User: The target is the Clp R domain of the rice chloroplast chaperone ClpD2.

Target sequence: AVVFSQREARGMGDETVAPHHLLLGLVAEDRSPLGFLASGVRVERAREACRAAVGKEGLAQAPVGLATDVPFSGASKRVFEAAVEFSRNMGCNFISPEHIALGLFNLNDPTTNNVLKSLGVDSSQLAKQALTRVQGE

Starting minibinder: SPRALRIALALREQEIIHRGLARSTREDHRAQLAASSSRRERRRLRRDHRRKMRGLNAEFEKNERNIRAAQ

Backbone model:
């Protein structure tokens, strides 16, 4: 998830990894035939929705040739801090993409919420799917 | 093999999160020091920062051990 999130931030020409880039990374990593957390959402449509939400419609993917780490925004740091707490509280052995998703939805980031709304998906239902994957695995 | 690939990807994910959180934490610390108004406050900030960094490093060392043990 995080590798894809950094690529998405660079692809948009951004200087930090924001929560909506984390969303794109999570969507990109979910290879289920049912789409992101069983929502039918695939990364192409999610990317378009993110670009529209931040006023970058039609932006071509920027070249991603440099091995430079893109720093996390303050909001994204809070997402990862919550993800660590979710993993710890559930007795999990490491931070999984599902824990990152739970942290993301818990943050209630406005841009991320606008993207999810434009995609027609409900973050509370996505959170239930993430919990099911962690607890049923 | 698919299992080995999943383990390698999990380890790389932990490494990137760890590195990014450490970097962001250092940047926040620098801003706090620059905004501080007294030597006493800066001393406290440095002590708190060292504790935060040690806790962060210990958490990710644990995660990496757990991933390797799980195979």
């Amino acid at each position: 998830a995080v590798v894809f999130s950094q690529r998405e931030a660079r692809g948009m020409g951004d200087e930090t990894v924001a929560p909506h880039h984390l969303l794109l990374g999570l969507v990109a990593e979910d290879r289920s035939p049912l789409g992101f957390l069983a929502s039918g959402v695939r990364v192409e449509r999610a990317r378009e929705a993110c670009r529209a939400a931040v006023g970058k419609e039609g932006l071509a993917q920027a070249p991603v040739g440099l091995a430079t780490d893109v720093p996390f925004s303050g909001a994204s740091k809070r997402v990862f801090e919550a993800a660590v707490e979710f993993s710890r509280n559930m007795g999990c052995n490491f931070i999984s993409p599902e824990h990152i998703a739970l942290g993301l939805f818990n943050l209630n980031d406005p841009t991320t919420n606008n993207v999810l709304k434009s995609l027609g998906v409900d973050s509370s239902q996505l959170a239930k799917q993430a919990l099911t994957r962690v607890q049923g695995e | 093999s698919p299992r080995a690939l999943r383990i390698a990807l999990a380890l790389r994910e932990q490494e990137i999160i760890h590195r990014g959180l450490a970097r962001s934490t250092r940047e926040d610390h620098r801003a706090q020091l620059a905004a501080s108004s007294s030597r006493r406050e800066r001393r406290r900030l440095r002590r708190d920062h060292r504790r935060k960094m040690r806790g962060l490093n210990a958490e990710f060392e644990k995660n990496e051990r757990n991933i390797r043990a799980a195979q």

Reply: All structures and binding effects here come from computation, not measurement.

User: Binder Glu27, in helix 1, has no lasting contact with the target. With tryptophan in its place, how does binding compare?

Reply: It is predicted to be comparable. Tryptophan finds no steady partner either, which probably explains why. The starting design remains the template, the best design so far and the one being mutated.

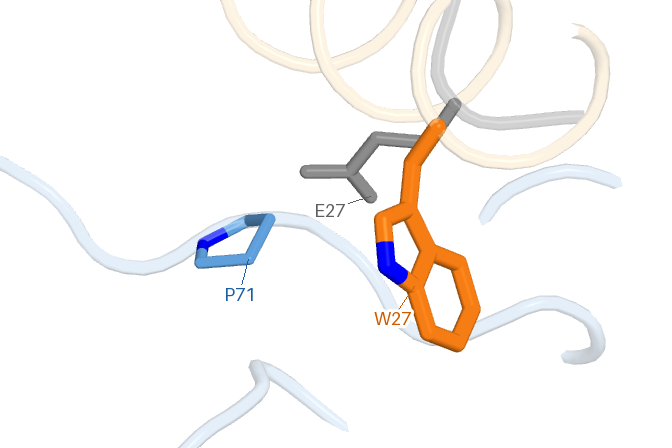
Tryptophan (orange) in place of binder Glu27 (gray), with target Pro71 (blue). Here and below, any dashes link polar atoms that lie close in one sampled model; the text goes by what most predictions agree on, which may be fewer bonds.

User: Binder Gln14 rests against target Ile95 and hydrogen-bonds to its backbone. Is asparagine in its place better or worse?

Reply: Worse; predicted binding drops. The variant has no reliable pose, but an amide one carbon shorter may fail to reach that backbone.

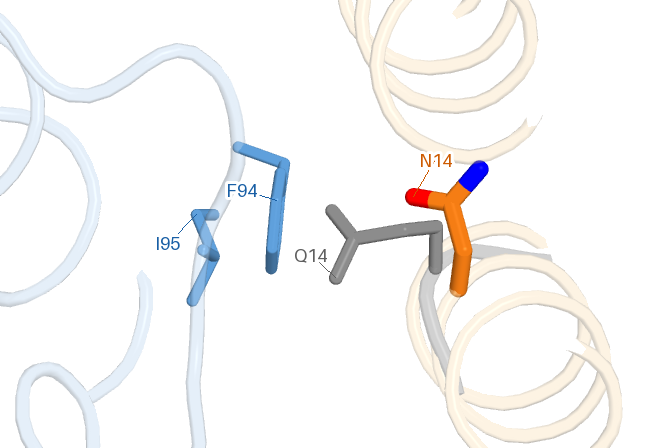
Asparagine in place of Gln14, with target Phe94 and Ile95.

User: What is the net effect of leucine in place of Ile17, which sits against target Val2, Phe80 and Ile95?

Reply: Essentially none is predicted. Leucine touches the same residues, suggesting that this hydrophobic patch accepts either shape.

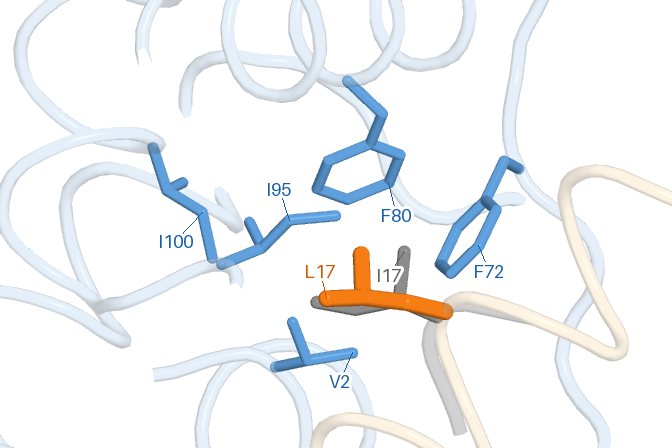
Leucine in place of Ile17, with target Val2, Phe80 and Ile95.

User: In helix 2, binder Asn63 lies against target Phe94. Describe binding with glutamate in its place.

Reply: It is modelled as weaker than the template's, with no dependable pose. A longer, flexible, charged side chain may sit poorly beside the aromatic ring.

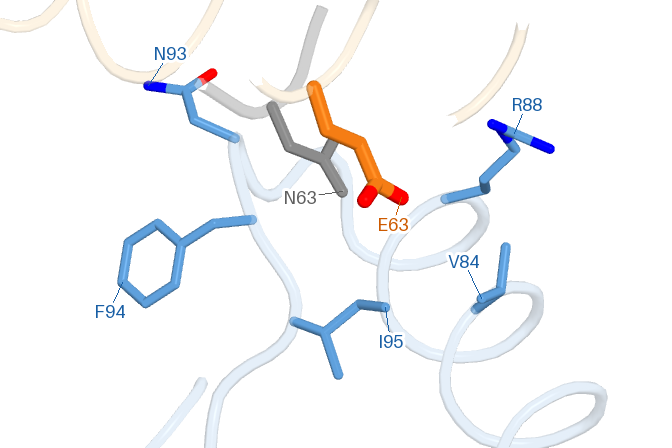
Glutamate in place of Asn63, with target Asn93, Phe94 and Ile95.

User: Binder Leu21 touches target Lys77 and Phe80. Would binding stay the same with glycine there?

Reply: No, it is expected to decrease. The variant's placement is uncertain, but glycine removes a hydrophobic side chain and may also loosen the helix.

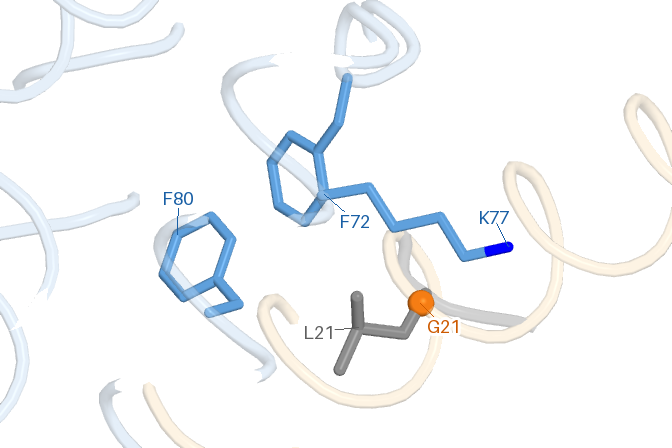
Glycine in place of Leu21, overlaid on the template's pose, with target Lys77 and Phe80.

User: Binder Arg12 only grazes target Val3. How does valine in its place compare?

Reply: It is predicted to bind worse. No clear pose emerges, and so faint a contact hardly explains the loss. Valine's branching near the backbone may suit this helical position poorly.

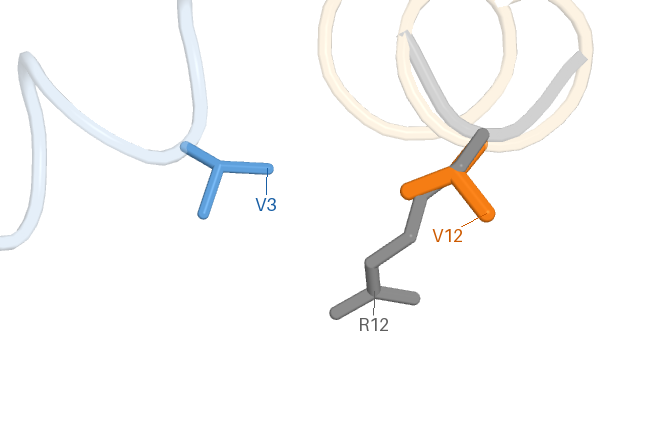
Valine in place of Arg12, overlaid on the template's pose, with target Val3.

User: Binder Asn66 touches target Asn93 and hydrogen-bonds to its backbone. If I order glutamate in its place, should I expect better or worse binding?

Reply: Neither; the prediction is about the same. Glutamate keeps the contact without the hydrogen bond, while binder Glu13 gains a bond to the backbone of target Val3, perhaps compensating.

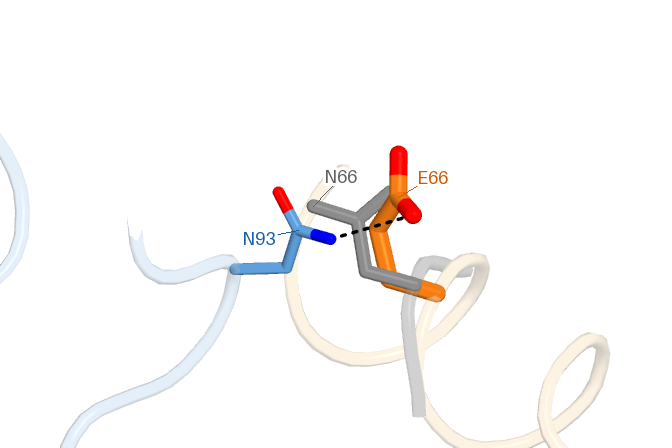
Glutamate in place of Asn66, with target Asn93.

User: Binder Arg23 leans on target Pro71. What is the net effect of glutamate in its place?

Reply: A large gain in predicted binding. Glu23 forms a salt bridge with target Lys77, so reversing the charge probably suits this positive site. Elsewhere, binder Leu9, Gln14 and Ile17 pick up target Val3, Phe94 and Ile100, respectively, while binder Leu21 leaves target Lys77. This variant becomes the template.

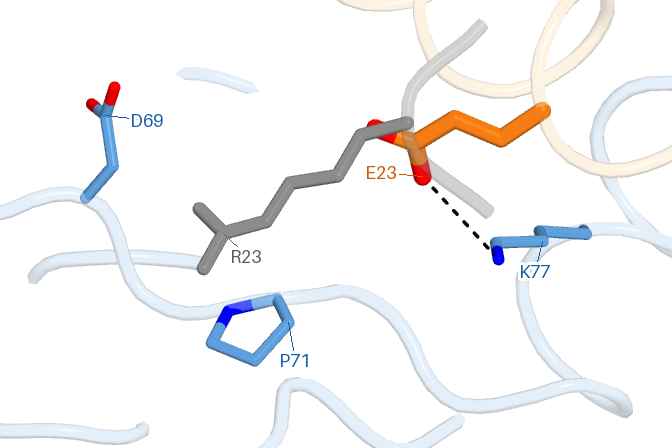
Glutamate in place of Arg23, with target Asp69, Pro71 and Lys77.

User: Binder Glu13 touches target Ala1 and Val2 and hydrogen-bonds to their backbone, close to the like charge of target Glu29. Describe binding with phenylalanine in its place.

Reply: It is computed to be far weaker. The ring touches target Ala1, Val2, Ile95, Ser96, Pro97 and Ile100 but cannot make those hydrogen bonds, which apparently matter more than added packing. Binder Arg19 gains a salt bridge to target Asp69, while binder Leu9 and Gln14 lose target Val3 and Phe94.

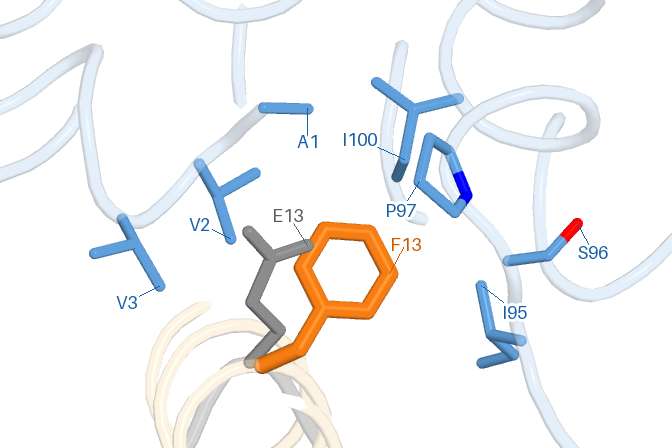
Phenylalanine in place of Glu13, with target Ala1, Val2, Ile95 and Pro97.

User: Binder Leu21 now rests on target Phe80 and Glu81. If tryptophan in its place were the only difference, would binding hold steady?

Reply: No, it is predicted to fall sharply, leaving no trustworthy pose. Since glycine also loses ground, the site may need a medium-sized hydrophobic side chain.

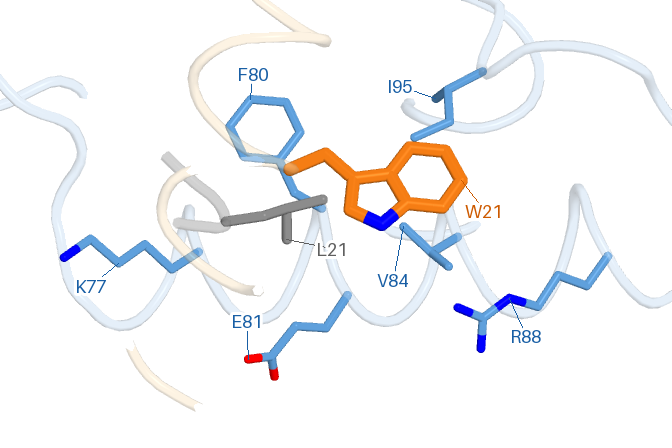
Tryptophan in place of Leu21, with target Phe80, Glu81 and Val84.

User: How does glutamine in place of Asn63, beside target Phe94, compare with the template?

Reply: Its modelled binding is far worse, and its pose is unresolved. Glutamine keeps the neutral amide, so extra length and flexibility, shared with glutamate, look more responsible than charge.

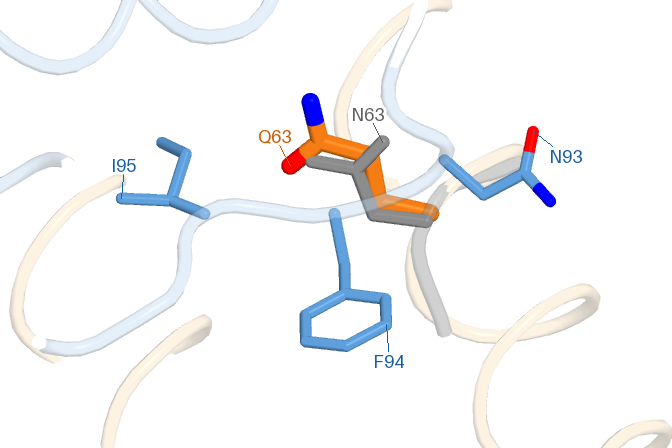
Glutamine in place of Asn63, with target Asn93, Phe94 and Ile95.

User: Is methionine in place of Asn63 better or worse at that same contact with target Phe94?

Reply: Worse; computed binding drops. Methionine reaches target Phe94 and Ile95, but binder Gln14, Ile16 and Ile17 lose target Phe94, Val3 and Ile100, respectively. This flexible chain may disturb how helix 1 sits.

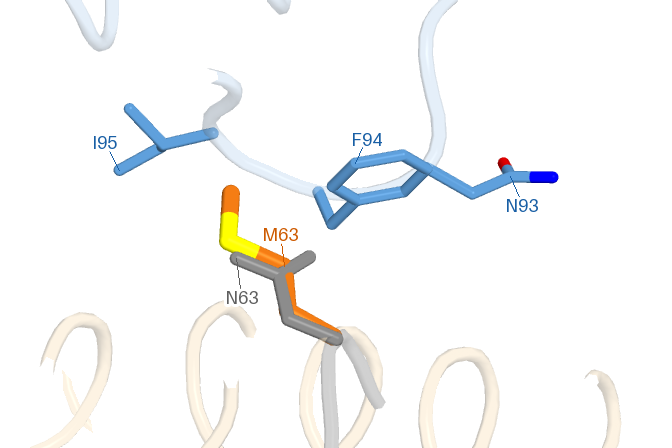
Methionine in place of Asn63, with target Asn93, Phe94 and Ile95.

User: And the net effect of tyrosine in place of Asn63, again next to target Phe94?

Reply: No net change is predicted. Tyrosine lies against target Asn93, Phe94 and Ile95. Binder Glu13 gains a hydrogen bond to the backbone of target Val3, and binder Gln14 loses target Phe94. Size alone therefore seems not to be the obstacle: a flat, rigid ring may pack well enough to offset its bulk. The template keeps Asn63.

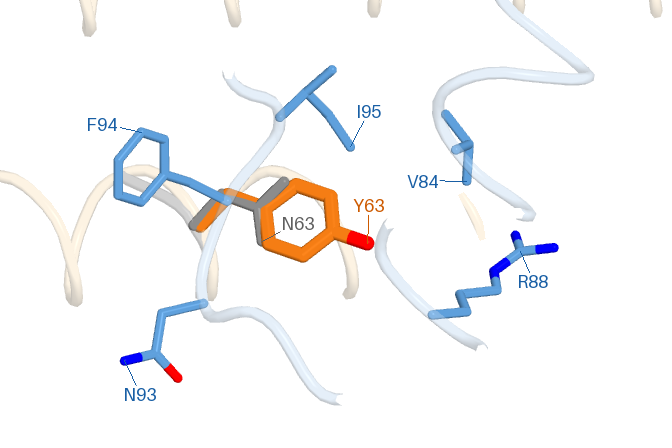
Tyrosine in place of Asn63, with target Asn93, Phe94 and Ile95.

User: Describe binding with aspartate in place of Glu13, which hydrogen-bonds to the backbone of target Ala1 and Val2.

Reply: It is predicted to be tighter. Aspartate keeps those bonds and adds one to the backbone of target Val3, though target Glu29 remains close. The shorter side chain probably positions its carboxylate better against this stretch of backbone. Asp13 joins Glu23 in the template.

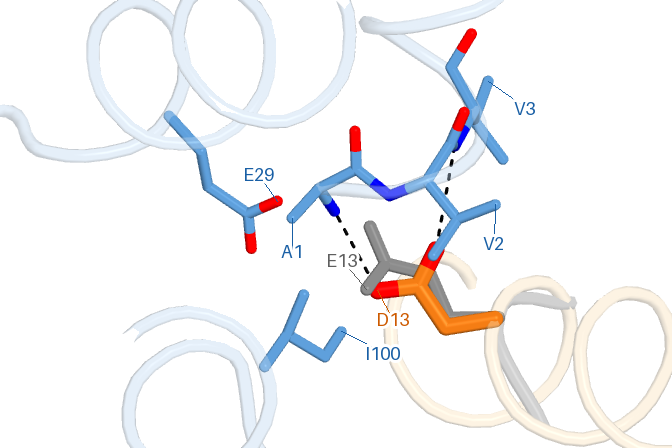
Aspartate in place of Glu13, with target Ala1, Val2, Val3 and Glu29.

User: Binder Arg12 now touches target Val3 and forms a salt bridge with target Asp69. Would binding stay the same with glycine in its place?

Reply: Yes, it is expected to stay about level. Glycine only brushes target Val3, and binder Leu9 gains contact with target Glu29. The salt bridge appears dispensable, though the template retains Arg12.

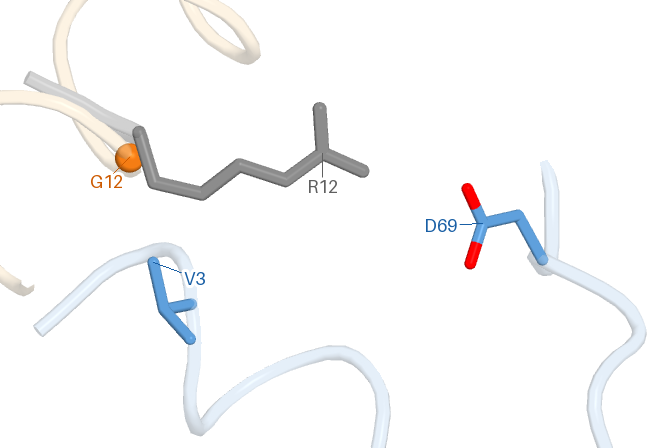
Glycine in place of Arg12, with target Val3 and Asp69.

User: Binder Glu23 pairs with target Lys77. How does putting arginine back in its place compare?

Reply: It is predicted to bind worse. Arginine returns to target Pro71 and the salt bridge disappears, supporting the inference that this site prefers negative charge. Binder Ser24 also loses its hydrogen bond to target Glu81, although binder Asp28 is no longer near that like charge.

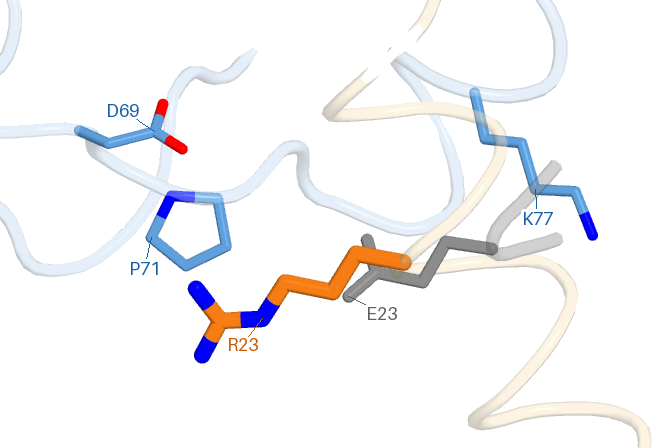
Arginine in place of Glu23, with target Asp69, Pro71 and Lys77.

User: Is tyrosine in place of Arg12, the partner of target Val3 and Asp69, better or worse?

Reply: Worse; modelled binding declines. Tyrosine keeps target Val3 but has no salt bridge. Binder Leu9 and Asp13 lose packing against target Phe4 and Ala1, while binder Ser24 gains a hydrogen bond to target Arg78. Since glycine is tolerated, the likelier cause is an awkward fit of the ring, as perhaps with valine's branch.

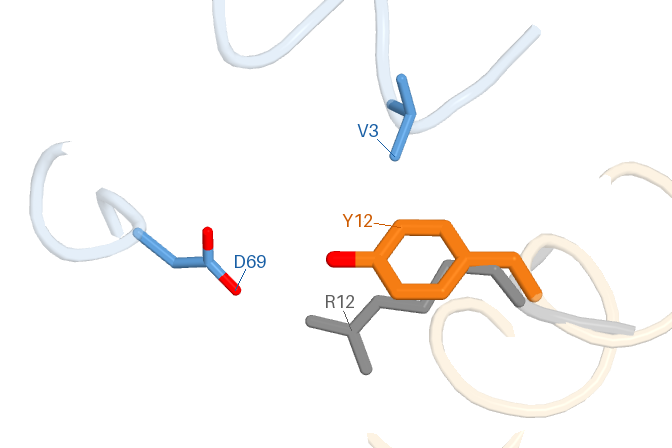
Tyrosine in place of Arg12, with target Val3 and Asp69.

User: Binder Ser24 touches target Lys77 and hydrogen-bonds to target Glu81. What is the net effect of arginine in its place?

Reply: Predicted binding is about unchanged. Arginine touches both and forms a salt bridge with target Glu81, but it also approaches target Arg78, so attraction and repulsion may cancel. Ser24 stays.

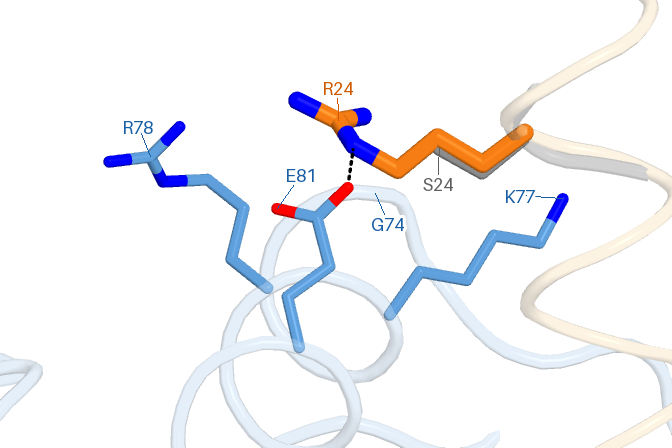
Arginine in place of Ser24, with target Lys77, Arg78 and Glu81.

User: Which variant ranks highest overall?

Reply: The one with aspartate in place of Glu13 and glutamate in place of Arg23. It is predicted to bind far better than the start, with a confidently modelled interface.

Its sequence: SPRALRIALALRDQEIIHRGLAESTREDHRAQLAASSSRRERRRLRRDHRRKMRGLNAEFEKNERNIRAAQ

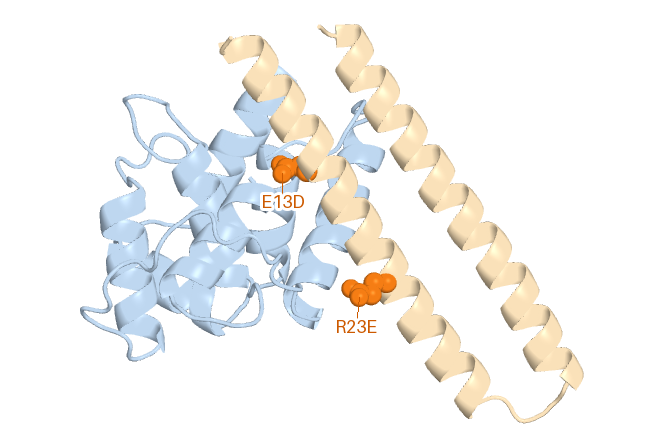
The whole final complex, with the target pale blue, the binder pale orange, and binder Asp13 and Glu23 as orange spheres.

User: What does this target want from a binder?

Reply: The predictions favor acidic side chains at two places on helix 1: a short one, Asp13, for the backbone of target Ala1 to Val3, and Glu23 for target Lys77. Between them, binder Gln14 reaches the backbone of target Ile95, and medium-sized hydrophobic residues at binder positions 17 and 21 together cover target Val2, Phe80 and Ile95. On helix 2, asparagine or tyrosine at position 63 suits target Phe94. Binder Ile16, Phe60 and Ile67 add hydrophobic contacts, though no mutation tests them.

The predictions disfavor phenylalanine at binder position 13, a shorter amide at 14, glycine or tryptophan at 21, arginine at 23, valine or tyrosine at 12, and long, flexible side chains at 63. Positions 24, 27 and 66 each tolerate the one mutation tried, without a predicted gain.